What stands out on this site is an isoleucine in the middle of an exposed strand: a greasy side chain with a glutamate close by on either side, on a strand whose backbone is free to pair with a binder. The target is the putative restriction endonuclease domain-containing protein from Rotaria sp. Silwood1. Nobody has measured any of this: the structures are computed models, and every statement about better or worse binding is a prediction too.

Target sequence: MADLGFFQGKRVELIEGEIIEMSPMNKPHAVAISLANNVLRKFFKEGFDVRSQLPMSFSKINEPEPDIAIVKGEIRDFIKSHPKTAELIVEVSDMTLRYDREQKASLYAKNKIKDYWILNLKDRRLEVYRRPIKDDTMFYGFGYAERLILTEEDTVSPLVKPDAEIAVADLLP

Starting binder, a 69-residue minibinder: QIKRYKLSEEELEEIQKVKEESYKFLNNFFSGKGPSDITEEELEKAERVLEDWKAALEVIVIEKKKKEQ

The two are predicted to dock like this:
């Protein structure tokens, strides 16, 4: 039984053999995650598990906790182990934008996540990253070859569900 | 703020052992059960077990912070 009282509400992840400890989530950030999660659940029903702040088990040295991950399967498929991949990962970013763009993007690209979104709360934009490639200039040696910056006037469609047209404005609080 | 603590190979092996023990326990615990046979209480227990490795991380972080002083 895990008791994480020592971390005092801080968020922790295992990434490339390091423990990454982040400040506790503030209320605007938590509300934004909940809102985006609710919107995404409208589009991802049967056959998908929309996970919020739960671990992914990419490897022995990589156990990140994305703000939102969309995984093929049902919630009960992951009772015995955490998912090893996702169809879409979304990070809700306020104070961690550089980290999400540089380190998290490189991690997810290295682990072959084809569709990665940063919901940029500060600038009110959705940043969409696609097509993982090897890139020795990136923090973990991988990055994304495609980057789109979308505004509140735009829609976005997940790669795994191209018929879903999601209003960017609906993902922002 | 973001803080980083690099783990040794020995520390990573310890974490992996805890994770493997959790997987083994859950496989045995749910052996023969279908999804409809699993209660909400059992789901909560399973998630706590899957996160047992974080308790081992807590010990490691405490030890690393003491060395920084």
């Amino acid at each position: 039984m895990a008791d994480l009282g020592f971390f005092q509400g801080k968020r922790v992840e295992l990434i490339e053999g390091e423990i990454i400890e982040m400040s506790p989530m503030n209320k605007p950030h938590a509300v934004a995650i909940s809102l985006a999660n609710n919107v995404l659940r409208k589009f991802f029903k049967e056959g998908f598990d929309v996970r919020s702040q739960l671990p992914m088990s990419f490897s022995k040295i990589n156990e990140p906790e994305p703000d939102i991950a969309i995984v093929k399967g049902e919630i009960r498929d992951f009772i015995k182990s955490h998912p090893k991949t996702a169809e879409l990962i979304v990070e809700v970013s306020d104070m961690t934008l550089r980290y999400d763009r540089e380190q998290k993007a490189s991690l997810y690209a290295k682990n072959k996540i084809k569709d990665y979104w940063i919901l940029n709360l500060k600038d009110r934009r959705l940043e969409v990253y696609r097509r993982p490639i090897k890139d020795d200039t990136m923090f973990y040696g991988f990055g994304y070859a495609e980057r789109l910056i979308l505004t509140e006037e735009d829609t976005v469609s997940p790669l795994v569900k191209p018929d879903a047209e999601i209003a960017v404005a609906d993902l922002l609080p | 703020q973001i803080k980083r603590y690099k783990l040794s190979e020995e520390e990573l092996e310890e974490i992996q052992k805890v994770k493997e023990e959790s997987y083994k326990f859950l496989n045995n615990f749910f052996s023969g059960k279908g999804p409809s046979d699993i209660t909400e209480e059992e789901l909560e227990k399973a998630e706590r077990v899957l996160e047992d490795w974080k308790a081992a991380l807590e010990v490691i972080v405490i030890e690393k912070k003491k060395k920084e002083q």

That isoleucine is target I19. In the starting model, the binder's first strand (residues 2 to 5) pairs with the target strand running from E18 to M22, and two helices cover the rest. Binder L57 and V61, on helix 2, rest against I19. Further along, helix 1 and helix 2 both reach a target loop holding I79, K80, S81 and H82. So the site mixes a nonpolar strand face, several acids (E18, E21, E63, E65) and a basic patch (K60, R76, K80). Below, "the parent" means the best design so far.

Round 1 combined the mutations Q16V (helix 1) and L57M (helix 2). The sequence containing Q16V and L57M was predicted to bind the target more tightly than the parent, so it became the new parent. V16 still sat against target K60, as Q16 had. L57 had touched only I19, while M57 reached V12, L14 and I19. Binder K19 also gained side-chain H-bonds to the backbone of S59 and K60, though L7 lost its backbone pairing with G17. My inference is that methionine's long, nonpolar side chain suits that greasy patch, but the two mutations weren't separated.

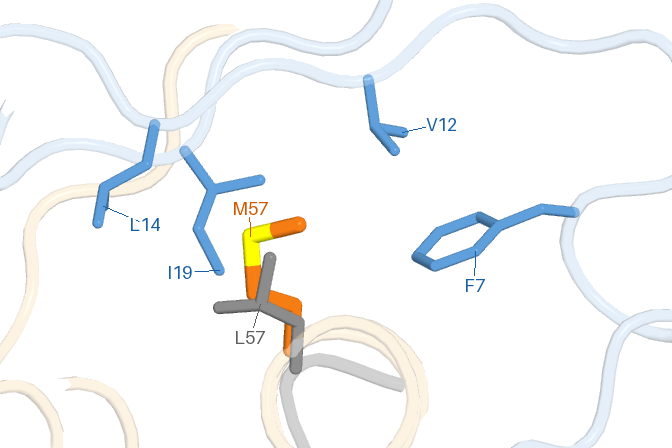
Close-up of L57M, with the old side chain in gray, the new one in orange and target residues F7, V12, L14 and I19 in blue. Each close-up shows one of several predicted models, with close polar atoms joined by dashes; the text counts only contacts that most of the models share.

Round 2 put L43V and L50S, both on helix 2, into that parent. Carrying them, the binder was predicted to form an interaction with the target that matched the parent's, and the parent stayed. V43 kept L43's contact with target I79. S50 nearly lost touch with H82, where L50 had packed, and binder Y23 dropped an H-bond to S57 and its contact with S81. Serine is smaller and more polar than leucine, so the lost packing makes sense, but the contacts don't explain why it came at no predicted cost.

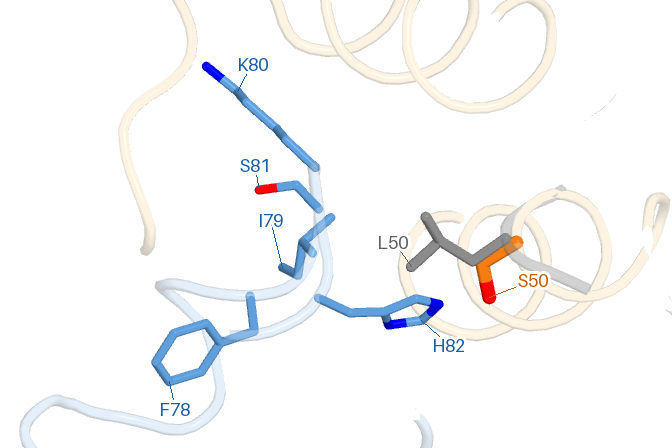
Close-up of L50S near target residues F78, I79, K80, S81 and H82.

Round 3 paired L12V on helix 1 with I62V on helix 2. Relative to the parent, the pair was predicted to be detrimental to binding, so it wasn't kept. L12 had packed against target G17 and I61, and V12 only grazed them. V62 held the same contact with target F6 that I62 had. Elsewhere, I2 lost M22 and E20 lost K60. The likely reason is size: valine is shorter than leucine and fills less of the space by I61. Still, the mutations came together.

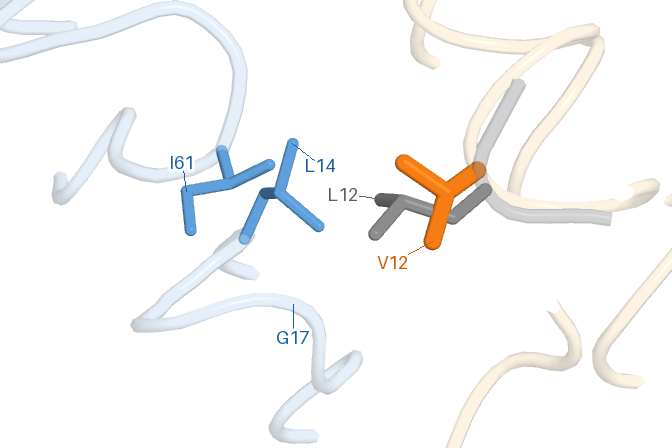
Close-up of L12V with target residues L14, G17 and I61.

Round 4 changed two helix 1 residues facing the 79–82 loop, Y23T and L26R. What they do to binding, according to the prediction, is weaken it, and the parent stayed. Y23 had H-bonded to target S57 and E63 and packed on S81, whereas T23 barely brushed K80. R26 kept L26's contact with K80, but that now puts two positive charges side by side. That repulsion is a plausible cost, though this round can't separate it from the loss of the tyrosine.

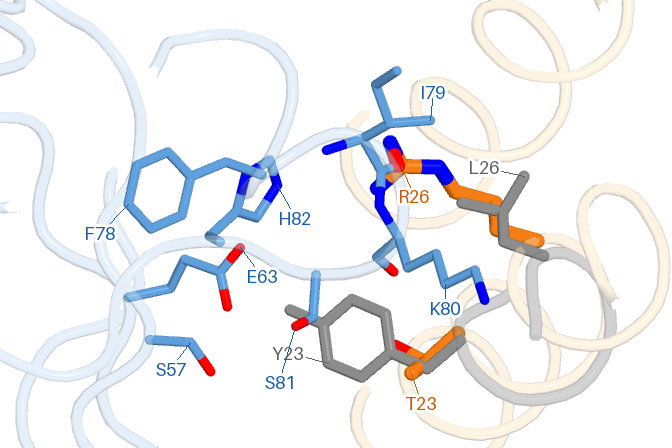
Close-up of Y23T and L26R with target residues S57, E63, F78, I79, K80, S81 and H82.

Round 5 went to the N-terminal end with I2Y, on the strand, and K6T, in the loop after it. For this pair, predicted binding held steady, and the parent stayed. I2 had packed on target M22, T96 and Y99. Y2 kept M22 and Y99, swapped T96 for I20 and added an H-bond to Q103. T6 made an H-bond to E18, which K6 had hardly touched. Against that, Y5 lost its packing on E21, and K19 and Y23 each lost an H-bond. Perhaps the gains and losses cancelled.

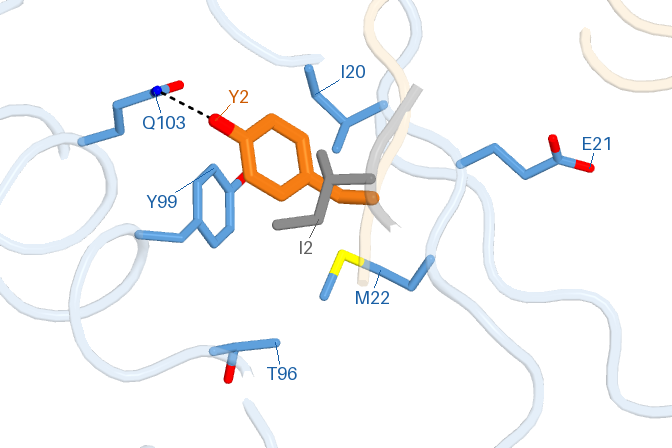
Close-up of I2Y with target residues I20, E21, M22, T96, Y99 and Q103.

Round 6 was a single mutation, N27R, on helix 1. For the binder carrying N27R, the association with the target was predicted to be disfavored relative to the parent, which stayed. The contacts hardly moved: N27 had only grazed target K80, and so did R27. Y23 lost its H-bond to S57, but the same loss turned up in rounds 2 and 5 without a predicted penalty. Charge is the better guess, since arginine brings a second positive charge close to a lysine.

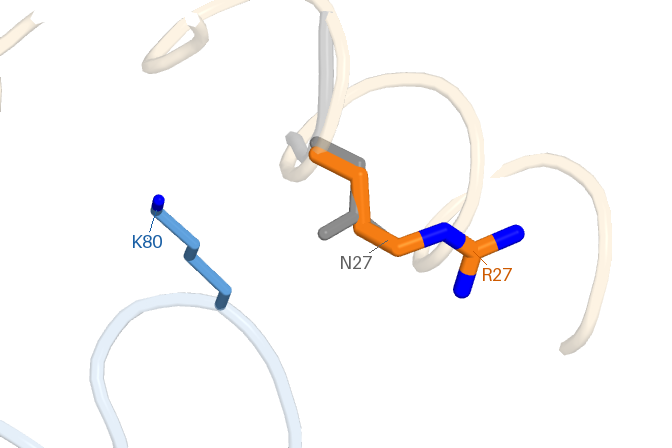
Close-up of N27R with target residue K80.

Round 7 was I62F, on helix 2. The sequence containing I62F was predicted to bind the target with unchanged tightness, so the parent stayed. I62 had packed on target F6, and F62 made no steady contact with the target at all. An aromatic ring could in principle stack well against a phenylalanine, but the model doesn't show that. The simplest reading is that the contact with F6 contributes little.

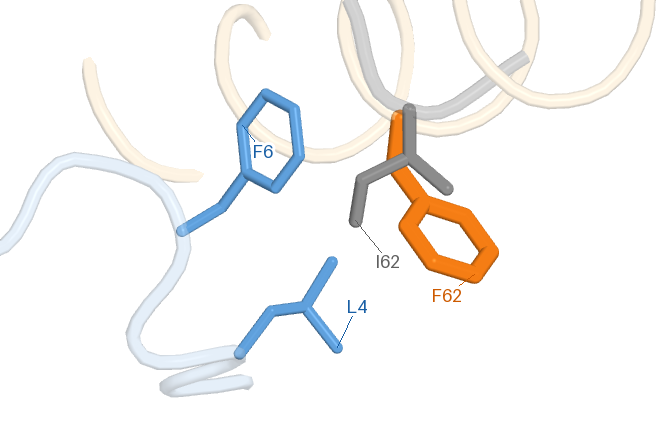
Close-up of I62F with target residues L4 and F6.

Round 8 was M57Q, at the helix 2 position over the isoleucine. Carrying M57Q, the binder was predicted to form an interaction with the target that was weaker than the parent's, and the parent stayed. M57 had packed on target V12, L14 and I19. Q57 kept only I19 and added a side-chain H-bond to the backbone of L14. Binder I2 also lost M22, and L12 lost G17. This was a single mutation, so the inference is cleaner: a polar amide is a poor swap for a nonpolar side chain in a nonpolar patch, even with a new H-bond.

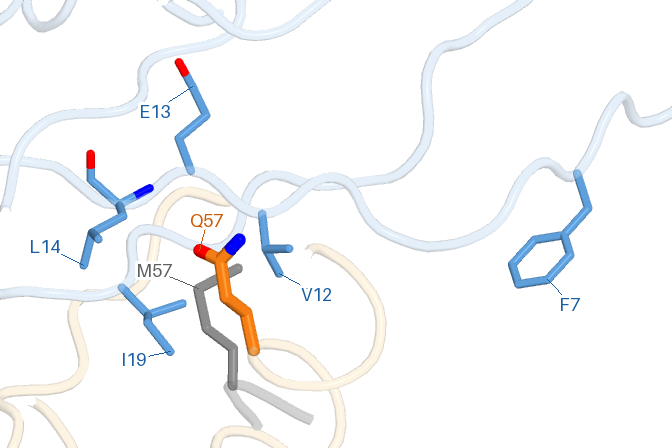
Close-up of M57Q with target residues F7, V12, E13, L14 and I19.

Round 9 combined L26N on helix 1 with E47Q on helix 2. Relative to the parent, the pair was predicted to be beneficial for binding, and it became the new parent. L26 had packed on target K80, while N26 made a side-chain H-bond to the backbone of I79. E47 had no steady contact, and Q47 just grazed I75. Nearby, L43 picked up R76, L50 picked up K80 and E51 picked up P55, while F30 lost K80. A polar side chain that can H-bond to exposed backbone seems a reasonable fit at 26, but E47Q came along with it and may share the credit.

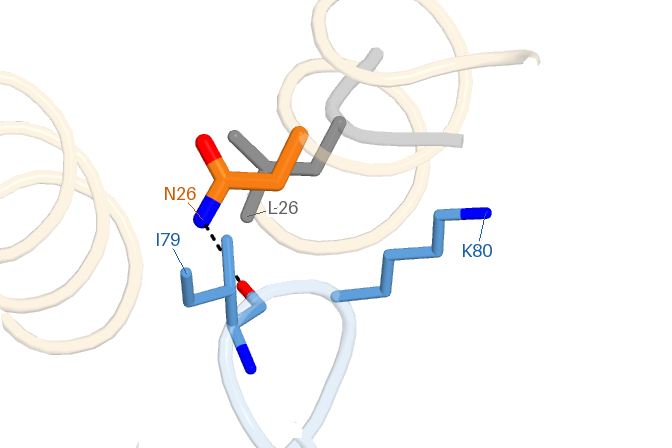
Close-up of L26N with target residues I79 and K80.

Round 10 tested Y23T alone, in the new parent. What Y23T does to binding, by prediction, is leave it as is, so the parent stayed. Y23 had packed on target S57, S81 and H82 and H-bonded to E63, and T23 barely touched K80 and S81. Two contacts elsewhere went as well, I15 with I19 and E51 with P55. The contacts alone would suggest a loss, and they don't explain why none was predicted. The result does shift suspicion for round 4 toward L26R, with the caveat that the parent had changed in between.

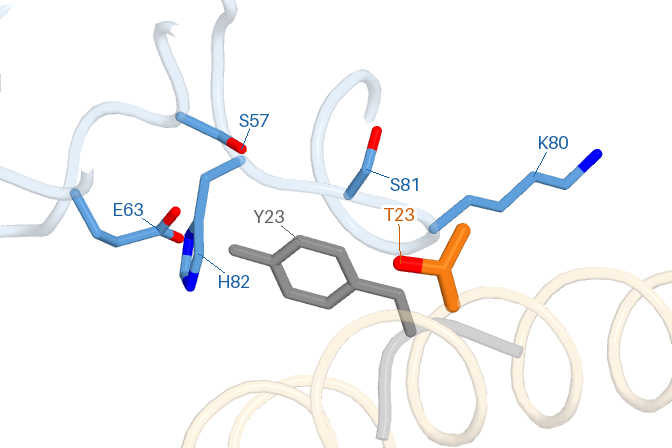
Close-up of Y23T with target residues S57, E63, K80, S81 and H82.

Round 11 paired Y5F on the strand with N26L on helix 1, the latter restoring the starting leucine. For this pair, predicted binding was lower, and the parent stayed. F5 kept the backbone pairing with target I19 and the packing on I19 and E21, but without the hydroxyl it lost Y5's H-bond to E21. L26 went back to packing on K80 and gave up the H-bond to the backbone of I79. Each mutation cost a polar contact, which may be the reason, but the shares can't be divided.

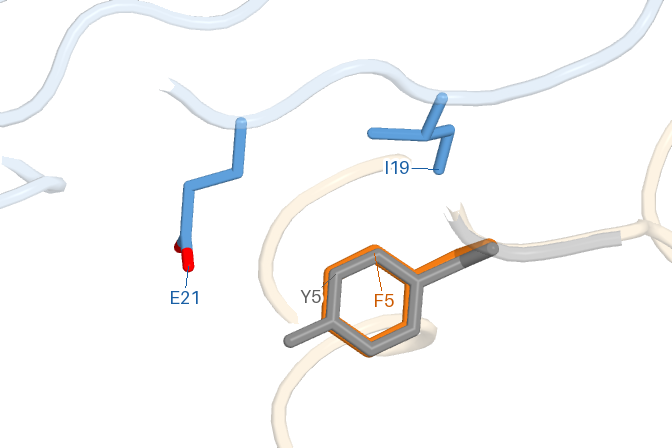
Close-up of Y5F with target residues I19 and E21.

Round 12 made E40L and L50V, both on helix 2. For the binder carrying them, the association with the target was predicted to be disfavored relative to the parent, which stayed. E40 had formed a salt bridge with target R76, and L40 touched nothing steadily. L50 had packed on K80, S81 and H82, and V50 only grazed H82. N26 also lost its H-bond to I79. I'd suspect the lost charge pair first, because L50S cut the same side chain down further in round 2 at no predicted cost, albeit in an earlier parent and alongside L43V.

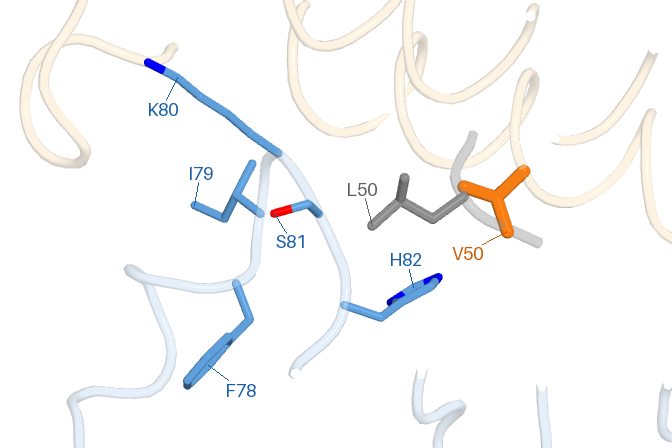
Close-up of L50V with target residues F78, I79, K80, S81 and H82.

Round 13 combined Y5N on the strand with S31P in the loop between the helices. The sequence containing Y5N and S31P was predicted to bind the target far more loosely, and the parent stayed. In the parent, Y5 paired with target I19 through its backbone, packed on I19 and E21 and H-bonded to E21, while S31 touched nothing steadily. The model of the variant was too uncertain to read any contacts from. Asparagine has no aromatic ring to lay against the isoleucine, which may be part of it, but S31P could matter just as much.

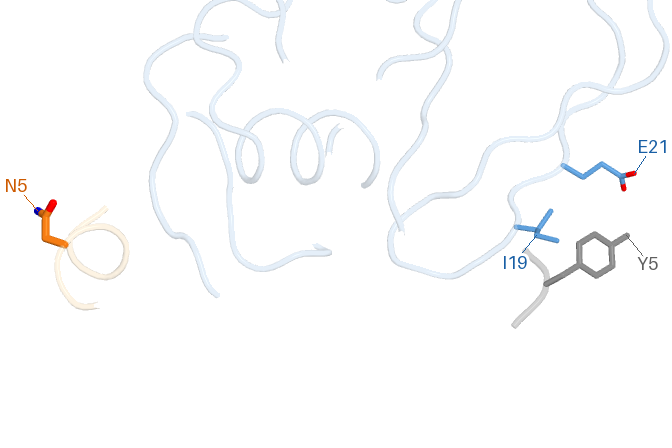
Close-up of Y5N, laid onto the earlier design's pose, with target residues I19 and E21.

Round 14 paired Y23Q on helix 1 with I38E in the loop leading into helix 2. Carrying them, the binder was predicted to form a far weaker interaction with the target than the parent's, so the parent stayed. Q23 barely touched target S57 and K80. I38 had packed on I79 and made a backbone H-bond to R76, and E38 had no steady contact. L43 lost both R76 and I79, and L50 lost K80. Since Y23T was neutral in this same parent, I38E is the likelier culprit: a charged side chain is a poor stand-in for a nonpolar one against an isoleucine.

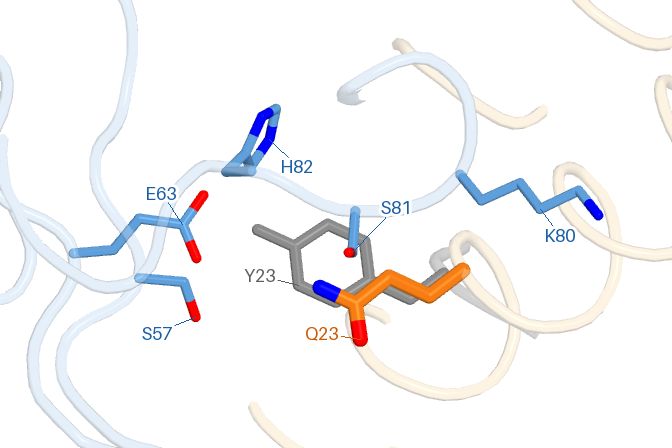
Close-up of Y23Q with target residues S57, E63, K80, S81 and H82.

Round 15 was R4H alone, on the strand. Relative to the parent, R4H was predicted to be beneficial for binding, and it became the new parent. R4 had packed on target I20. H4 kept that and added an H-bond to Q103. On helix 2, L50 gained I79 while L43 lost it. A plausible reason is that histidine covers the isoleucine while its ring can also H-bond to a polar neighbor.

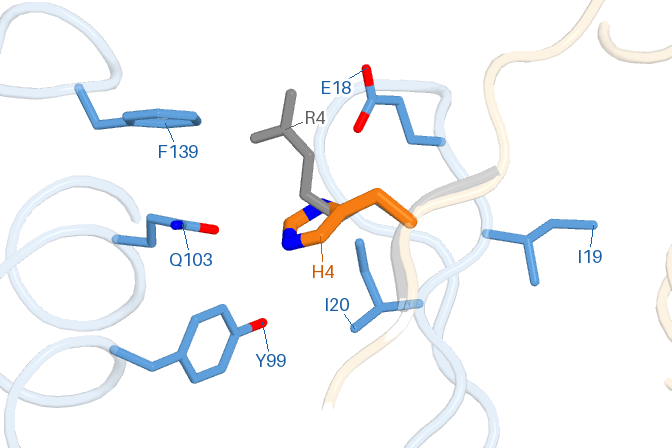
Close-up of R4H with target residues E18, I19, I20, Y99, Q103 and F139.

That leaves the round 15 design as the best overall, predicted to bind far better than the starting one. It carries R4H, Q16V, L26N, E47Q and L57M.

Final sequence: QIKHYKLSEEELEEIVKVKEESYKFNNNFFSGKGPSDITEEELEKAQRVLEDWKAAMEVIVIEKKKKEQ

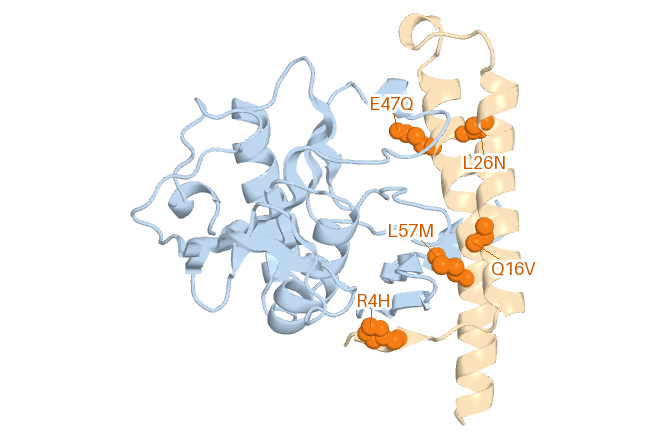
The whole final complex, with the target in pale blue, the binder in pale orange and the side chains that differ from the start as orange spheres.

So what do the predictions favor against this target? First, a strand that pairs with the target's own around I19 and E21, with tyrosine at binder position 5. Both replacements there fell in losing pairs, so its exact worth is unsettled. At position 4, histidine was favored over arginine, and that was a clean single swap. Over V12, L14 and I19, position 57 wants a long nonpolar side chain: methionine did well, and glutamine on its own did worse. Leucine at 12 looks worth keeping by I61, and I62 seems forgiving, which makes L12V the likelier problem in round 3.

Around the 79–82 loop, asparagine at 26 is favored, though it was only ever tested in pairs. Keep position 38 nonpolar against I79, and keep an acid at 40 for R76, both with the same caution. Position 23 has slack, since threonine was tolerated there despite losing most of its contacts. Above all, avoid adding positive charge near K80: N27R was predicted to hurt on its own, and L26R was in a pair that did. And don't judge a mutation by its contacts alone, because here several vanished at no predicted cost.